# Side-chain replacements in an antibody Fv directed at a DUF3791 protein

An arginine on one helix of the target, a DUF3791 domain-containing protein from Treponema primitia, met both chains of the starting antibody Fv. All structures and effects on binding described here were predicted by computation, and none was measured.

Target: MSDTHPKQADLESLRKESLEKDIIAIIANKANIDVRVAMDIYFHSSLSVQIDGGVYGIQYLDARYLADDLMENESELFAKLVD

Starting Fv: VH: EVKLQESGGGLVQPGGSLKLSCATSGFDFSKSSMYWVRQTPEKRLEWVAYIHQKGKGKYYPDTVKGRFTISRDNAKNTLYLQMSRLKSEDTAMYYCARSKLSSGAVYWGQGTTVTVSS VL: DIVLTQSPSSLSASLGDTITITCHASQNVQTNLSWYQQKPGNIPKLLIYKSSTRATGVPSRFSGSGSGTGFTLTISSLQPEDIATYYCQQSLTLPETFGGGTKLEIK

This is the structural model for those sequences.
Amino acid sequence: MSDTHPKQADLESLRKESLEKDIIAIIANKANIDVRVAMDIYFHSSLSVQIDGGVYGIQYLDARYLADDLMENESELFAKLVD
Amino acid sequence: EVKLQESGGGLVQPGGSLKLSCATSGFDFSKSSMYWVRQTPEKRLEWVAYIHQKGKGKYYPDTVKGRFTISRDNAKNTLYLQMSRLKSEDTAMYYCARSKLSSGAVYWGQGTTVTVSS
Amino acid sequence: DIVLTQSPSSLSASLGDTITITCHASQNVQTNLSWYQQKPGNIPKLLIYKSSTRATGVPSRFSGSGSGTGFTLTISSLQPEDIATYYCQQSLTLPETFGGGTKLEIK
């Protein structure tokens, strides 16, 4: 085996990245926007900070639920996206 | 006028490291998300790194994850790509890019060549 | 990762012809499909985004269509300056991916 097994911290980082990618893809799909625009929205959001910090175990919730929550509760981010 | 100028390419042996720079001007760099894209000698294009304007959001495809690190210095309007544990398949022209999707414009630099060869 | 398969890999055509290039996505990308033109010695240039919207300054003889998994770039009234390699790119799902390219030559 050329690689070591992931540590607990490494597994959490991979899970968070996978969750973020899923959220980004879902909002890109639902808002009919490019993934580059969706990444800009997500990383400006309060949701991204909460997921990064693990507030209330939010990082274990379903990506579809979180994407819907972002679109409903931070809808202003979708209205103001300009290059 | 938007300008993107890559530098830092060169010849390196497998397992080596190299740091690319991209000097930018003509747009608000601190409010732009940035990319590195590469084109292999076979002319295949591959996205290799993304960084959000605030510097916290970074993404890489599996082909370079763990070996490449994108970073930025907003005070210097400069984007970086640290490449480590280089492989022969990393040989390519590396482009710094800013996407302006609202107008359909994509701004690429002229590129810097990285050759990984023994 | 979403694989984009372009067809044909190369073609040769005469001035004034109409040609088509196809791009197939391994998963649904909706309309998040762009086309790039790369002339010899140059960097890639955006032609079409959102499947069918021409980028600024792109002649109307370039048109794009499709959604989901099947996409087409059409070039009508072929001109000498259209000698290039054409690439599709999806931008719905990370990582963003490119097609393998279609090399166009003029007889």
């Amino acid at each position: 085996m050329s690689d070591t097994h992931p540590k607990q911290a490494d597994l959490e980082s991979l899970r968070k990245e996978s969750l973020e990618k899923d959220i980004i893809a879902i909002i890109a799909n639902k808002a009919n926007i490019d993934v580059r625009v969706a990444m800009d929205i997500y990383f400006h959001s309060s949701l991204s900070v909460q997921i990064d910090g693990g507030v209330y175990g939010i990082q274990y919730l379903d990506a579809r639920y979180l994407a819907d929550d972002l679109m409903e509760n931070e809808s202003e981010l979708f209205a103001k996206l300009v290059d | 006028e938007v300008k993107l100028q890559e530098s830092g390419g060169g010849l390196v042996q497998p397992g080596g490291s190299l740091k690319l720079s991209c000097a930018t001007s003509g747009f608000d760099f601190s409010k732009s998300s940035m990319y590195w894209v590469r084109q292999t000698p076979e002319k295949r294009l591959e996205w290799v790194a993304y960084i959000h304007q605030k510097g916290k959001g970074k993404y890489y495809p599996d082909t370079v994850k763990g070996r490449f690190t994108i970073s930025r210095d907003n005070a210097k309007n400069t984007l970086y790509l640290q490449m480590s544990r280089l492989k022969s398949e990393d040989t390519a022209m590396y482009y710094c890019a800013r996407s302006k999707l609202s107008s359909g414009a994509v701004y690429w630099g002229q590129g810097t060549t990285v050759t990984v060869s023994s | 990762d979403i694989v984009l398969t372009q067809s044909p890999s190369s073609l040769s055509a005469s001035l004034g012809d109409t040609i088509t290039i196809t791009c197939h996505a391994s998963q649904n990308v909706q309309t998040n499909l762009s086309w790039y033109q790369q002339k010899p010695g140059n960097i890639p240039k955006l032609l079409i985004y959102k499947s069918s919207t021409r980028a600024t300054g792109v002649p109307s003889r370039f048109s794009g269509s499709g959604s989901g998994t099947g996409f087409t770039l059409t070039i009508s009234s072929l001109q000498p300056e259209d000698i290039a390699t054409y690439y599709c790119q999806q931008s719905l799902t990370l990582p963003e991916t490119f097609g393998g390219g279609t090399k166009l030559e003029i007889k």

Binder residues carry the prefix VH or VL and are numbered sequentially along each chain; unprefixed residues belong to the target. Each variant was built from and compared with the incumbent, the best design up to that point.

## VH Y50->F + VH Y59->R + VL E96->D

Predicted binding after these replacements was worse than that of the starting design, which remained the incumbent. Originally, both tyrosines lay against M39 and F43, and VL E96 formed a salt bridge with R36. The variant could not be placed reliably, and no single replacement could be blamed.

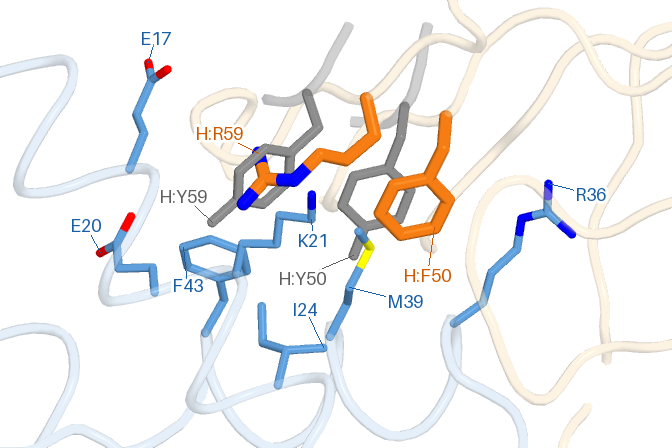
VH Y59->R + VH Y50->F, with old side chains gray, new ones orange, and target E17, E20, K21, I24, R36, M39 and F43 blue. These views use one predicted model apiece and draw its polar contacts as dashes; the discussion ignores those that don't recur across predictions.

## VH G55->R + VH S99->F

This variant's modelled affinity appeared higher, and it became the incumbent. In CDR-H3, VH S99 had only grazed R36, whereas phenylalanine covered D34, R36 and V37. VH position 55 made no lasting contact in either form, and VH K56 lost its salt bridge to D52. The ring plausibly filled unused space, although its contribution was not isolated.

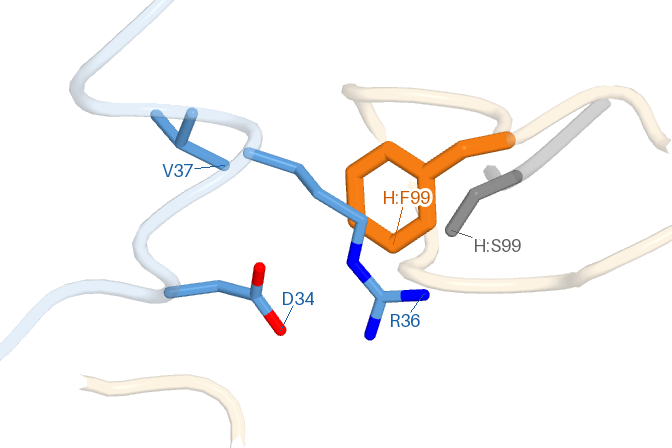
VH S99->F beside target D34, R36 and V37.

## VL A55->Q

For this variant, computed binding was on par with that of the incumbent, which was retained. Neither alanine nor glutamine at this CDR-L2 position engaged the target consistently.

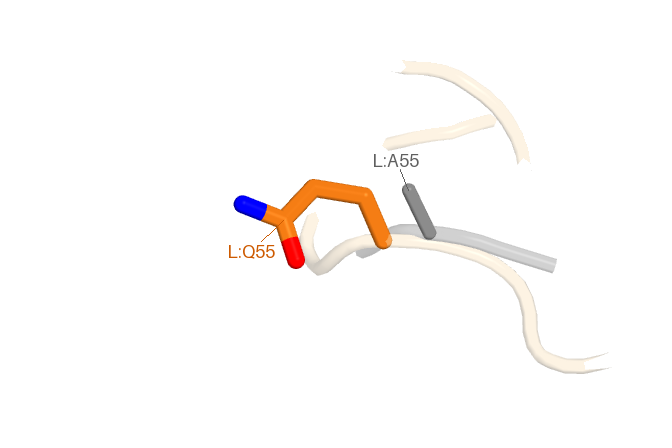
VL A55->Q, with no target residue near enough to draw.

## VH K31->Y + VH V106->I + VL T31->Q

With these replacements, the Fv was predicted to rank far below the incumbent, and they were dropped. The original residues had only brushed D83, R36 and N32, respectively. No dependable binding mode emerged, and those marginal contacts did not explain the loss.

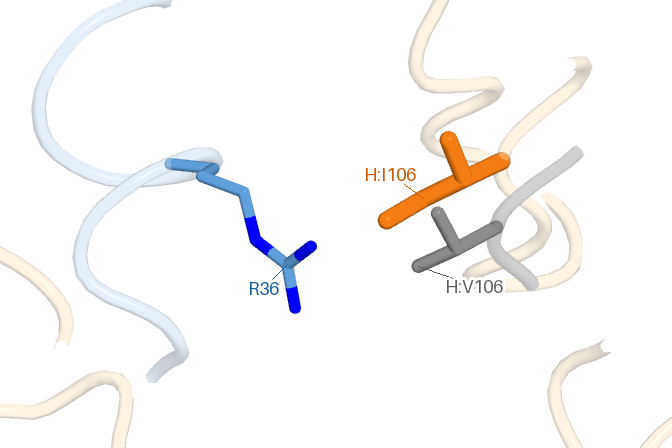
VH V106->I beside target R36.

## VL L94->M

VL L94->M improved predicted binding and was carried forward. The CDR-L3 leucine had rested against K21, V35 and M39; methionine kept these partners and reached I24. Its longer, flexible chain may have fitted this largely nonpolar patch better, though contacts also shifted elsewhere, including the hydrogen bonds of VL N32.

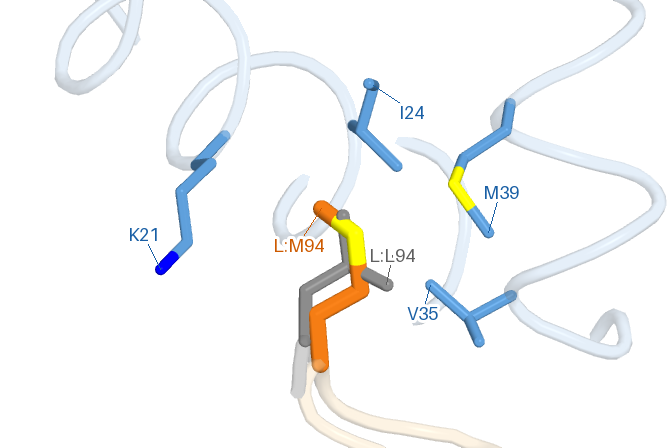
VL L94->M among target K21, I24, V35 and M39.

## VH L101->I + VL Q30->N + VL N32->Q

Modelled binding after these replacements was better, making this variant the incumbent. In CDR-L1, VL Q32 kept the asparagine's hydrogen bonds, added one to the backbone of target N32, and lay against I33 and D34. VL N30 bonded to the backbone of N29 but no longer to its side chain, while VH I101 preserved the leucine's contacts. VL E96 also regained its packing and salt bridge with R36. Glutamine's extra reach toward the target loop may have helped, but it was not tested alone.

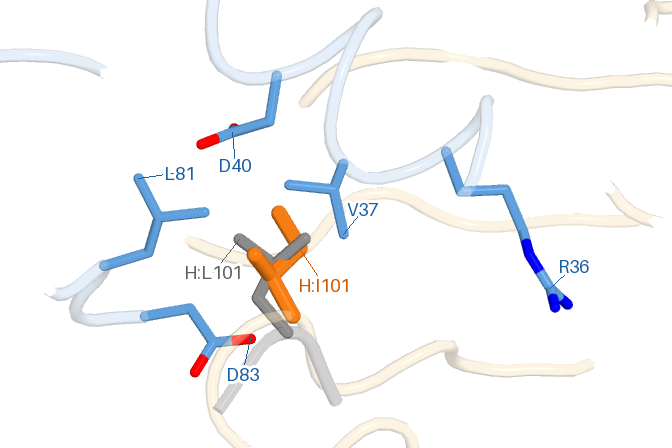
VH L101->I near target R36, V37, D40, L81 and D83.

## VH G57->M

The variant's predicted affinity seemed unchanged, and glycine was kept. Methionine in CDR-H2 turned a glancing approach to F43 into packing against E20 and F43. However, VH Y59 lost its contacts with E17, E20 and F43, suggesting that gains and losses cancelled.

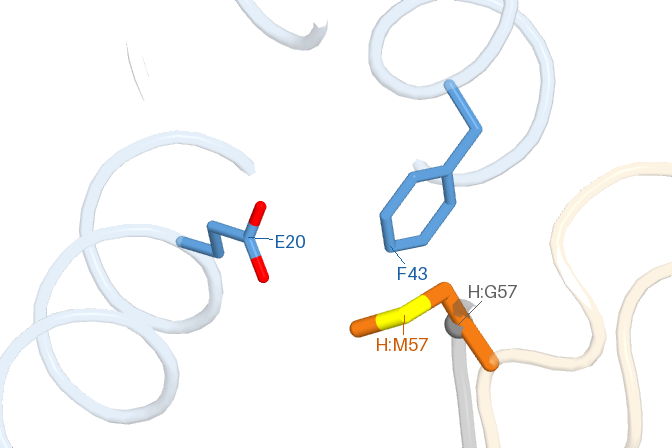
VH G57->M beside target E20 and F43.

## VL E96->L

Here, computed binding was far weaker than the incumbent's, and the replacement was discarded. The CDR-L3 glutamate had lain against V35 and paired with the charge of R36, whereas leucine yielded no reliable complex. Leaving the arginine without its counter-charge was a likely cause.

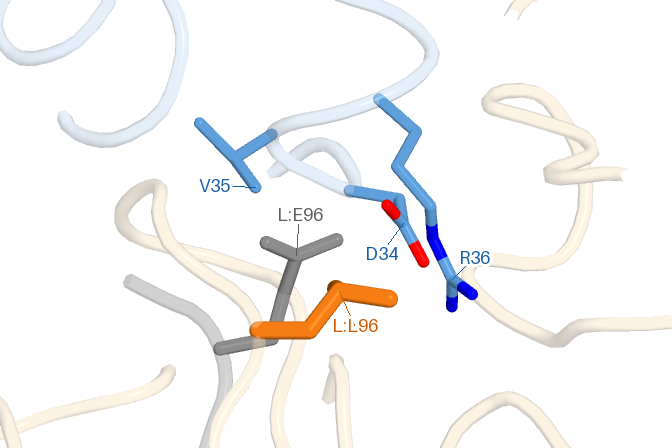
VL E96->L overlaid on the incumbent's pose, with target D34, V35 and R36.

## VH Q53->Y + VH V106->S

With this pair, the Fv was expected to rank far below the incumbent, which stood. Tyrosine kept the glutamine's hydrogen bond to H44 and added packing there. Serine lost the valine's faint contact with R36, and VH F99 lost contact with V37. The valine may have supported CDR-H3, but these small changes did not clearly account for so large a loss.

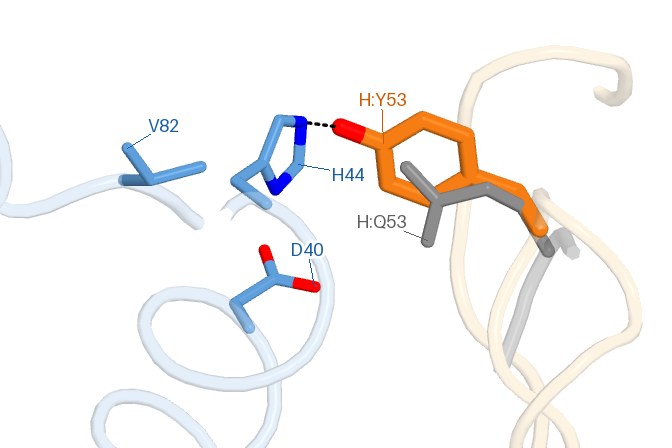
VH Q53->Y near target D40, H44 and V82.

## VH Q53->E + VL L92->F + VL E96->D

These replacements greatly weakened predicted binding and were rejected. VH E53 still bonded to H44 but brought a negative charge close to D40, and VL F92 met N29 where leucine had met A28. The shorter VL D96 preserved the R36 salt bridge but not the packing on V35 and R36. Repulsion and a looser fit could both have contributed.

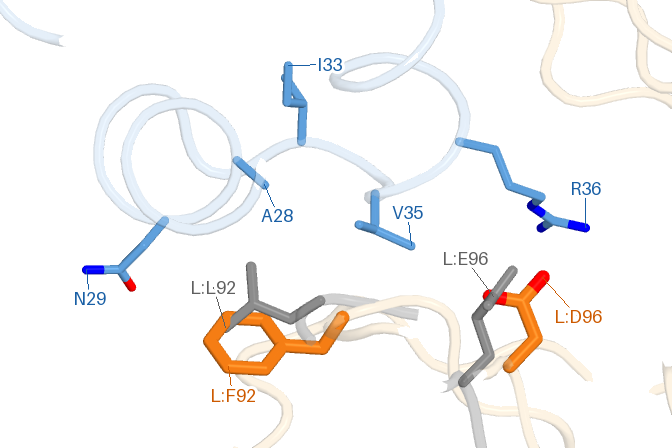
VL L92->F + VL E96->D with target A28, N29, I33, V35 and R36.

## VH Q53->Y + VL E96->L

Computed binding after this pair was far worse, leaving the incumbent in place. The original residues had engaged H44 and R36, respectively, and the variant's position on the target was uncertain. VL E96->L alone had already caused a large loss, so little could be inferred about the tyrosine.

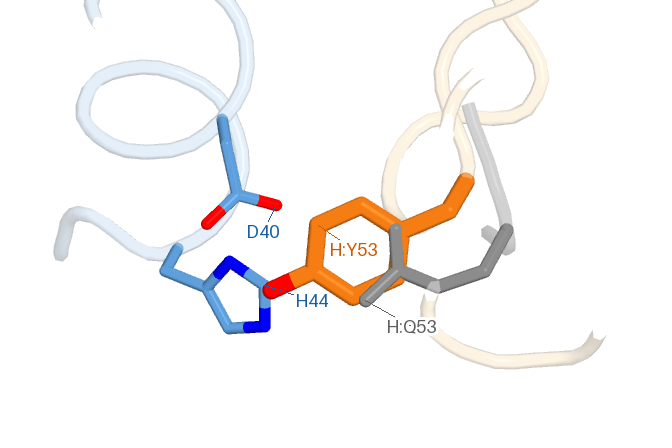
VH Q53->Y overlaid on the incumbent's pose, with target D40 and H44.

## VH H52->N

Modelled affinity appeared about the same, and histidine was retained. Asparagine in CDR-H2 stayed against F43 but lost the hydrogen bond to D40, which therefore seemed dispensable.

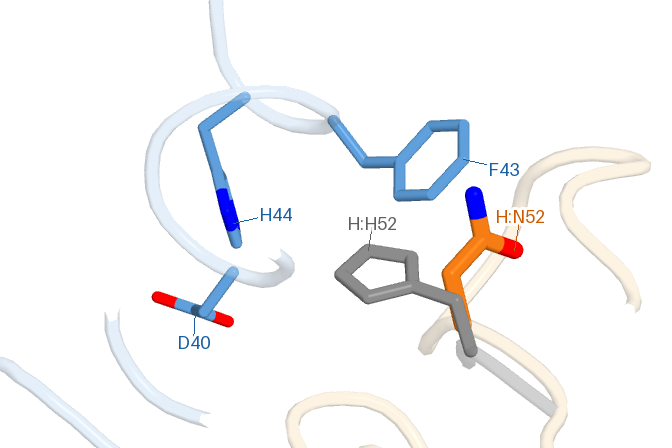
VH H52->N beside target D40, F43 and H44.

## VH K54->H

This variant's predicted binding was level with the incumbent's, and it was not adopted. Lysine had merely skimmed F43 and H44, and histidine made no persistent contact. The salt bridge between VH K56 and D52, absent from the incumbent, returned without evident benefit.

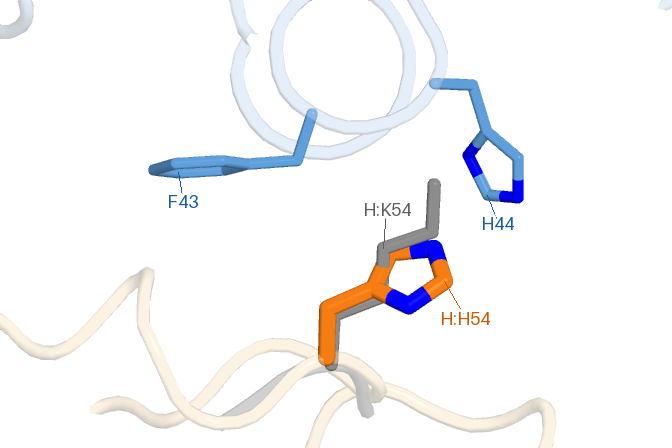
VH K54->H near target F43 and H44.

## VH S102->H

With VH S102->H, the Fv was predicted to rank far below the incumbent, so serine stayed. This CDR-H3 residue had hydrogen-bonded to D83 through both backbone and side chain. Histidine instead leaned on V82 and D83 and bonded to the latter's backbone. The bulkier ring probably disrupted a close polar fit suited to a small hydroxyl.

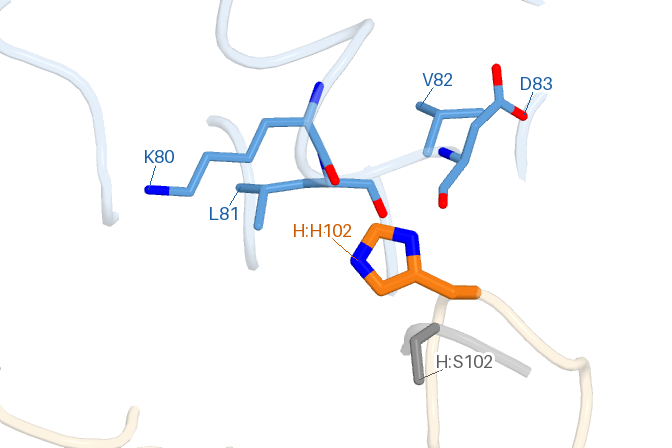
VH S102->H beside target K80, L81, V82 and D83.

## VH G104->F + VL A55->Q

These replacements had no appreciable effect on computed binding and were not kept. Unlike glycine, VH F104 reached D34, but VH F99 lost that same contact, so one ring may simply have substituted for another. VL Q55 again stayed out of the interface.

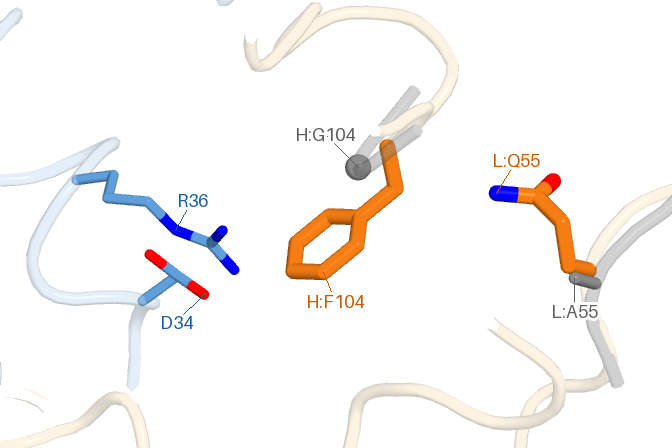
VH G104->F + VL A55->Q with target D34 and R36.

## VH H52->F + VH I101->S

Predicted binding after this pair matched that of the incumbent, which was retained. Phenylalanine stayed against F43 without bonding to D40, and serine only grazed V37, D40 and D83, where isoleucine had packed. A regained hydrogen bond from VH S33 to D40 may have partly compensated.

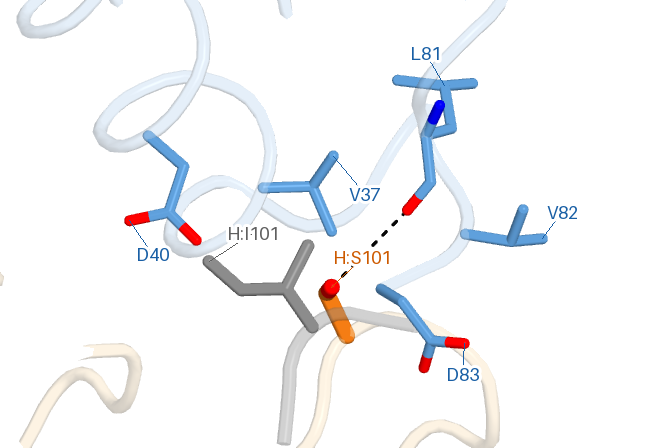
VH I101->S near target V37, D40, L81, V82 and D83.

## VH Y59->I

The variant's modelled affinity appeared lower, and tyrosine was kept. Isoleucine in CDR-H2 still met K21, M39 and F43, but lost E17, I24 and the hydrogen bond to E20. Spanning this helical surface seemingly called for the ring's reach, its hydroxyl, or both.

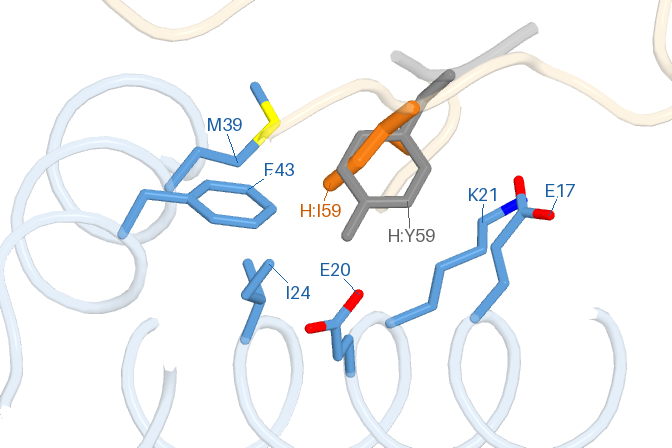
VH Y59->I among target E17, E20, K21, I24, M39 and F43.

## VL E96->Y

In this case, predicted binding was far weaker, and the incumbent stood. Exchanging the glutamate that paired with R36 for tyrosine left no credible docked arrangement. As with leucine, the missing charge was a plausible cause, perhaps compounded by bulk.

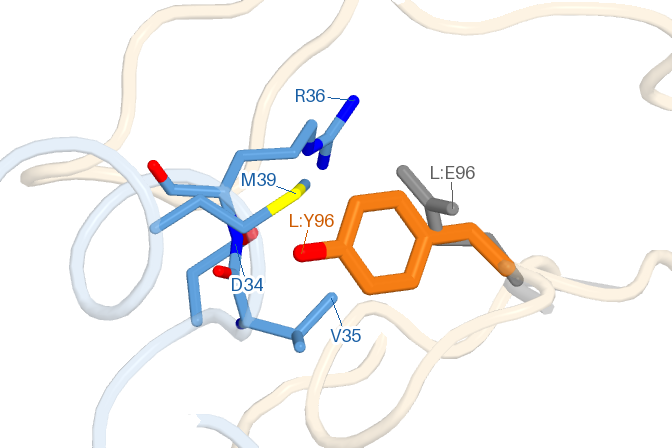
VL E96->Y overlaid on the incumbent's pose, with target D34, V35, R36 and M39.

## The resulting design and the target's preferences

The best design carried VH G55->R + VH S99->F + VH L101->I + VL Q30->N + VL N32->Q + VL L94->M. Its predicted binding was far better than that of the starting Fv, and its interface was modelled with moderate confidence.

Final Fv: VH: EVKLQESGGGLVQPGGSLKLSCATSGFDFSKSSMYWVRQTPEKRLEWVAYIHQKRKGKYYPDTVKGRFTISRDNAKNTLYLQMSRLKSEDTAMYYCARFKISSGAVYWGQGTTVTVSS VL: DIVLTQSPSSLSASLGDTITITCHASQNVNTQLSWYQQKPGNIPKLLIYKSSTRATGVPSRFSGSGSGTGFTLTISSLQPEDIATYYCQQSLTMPETFGGGTKLEIK

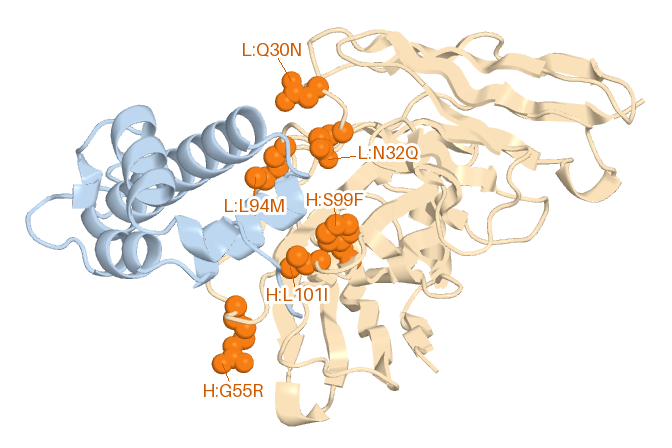
The final complex, with the target pale blue, the binder pale orange, and side chains that differ from the start as orange spheres.

The predictions favored surrounding R36 with a glutamate at VL 96 and, probably, an aromatic ring at VH 99. They also favored tyrosine at VH 59 and methionine at VL 94 on the helical surface around K21 and M39, and a small hydrogen-bonding serine at VH 102 against D83. Glutamine at VL 32 appeared to suit the loop from N32 to D34, although it was tested only in combination.

VH positions 52, 54, 57, 101 and 104 and VL position 55 tolerated the replacements tried, and new contacts brought no predicted gain where a neighbor lost the same ones. Changes at VH Q53 and VH V106 occurred only in much poorer combinations, so they warranted caution without being individually implicated. The changes that the predictions most clearly argued against were a neutral residue at VL 96, a bulky one at VH 102, and loss of the tyrosine at VH 59.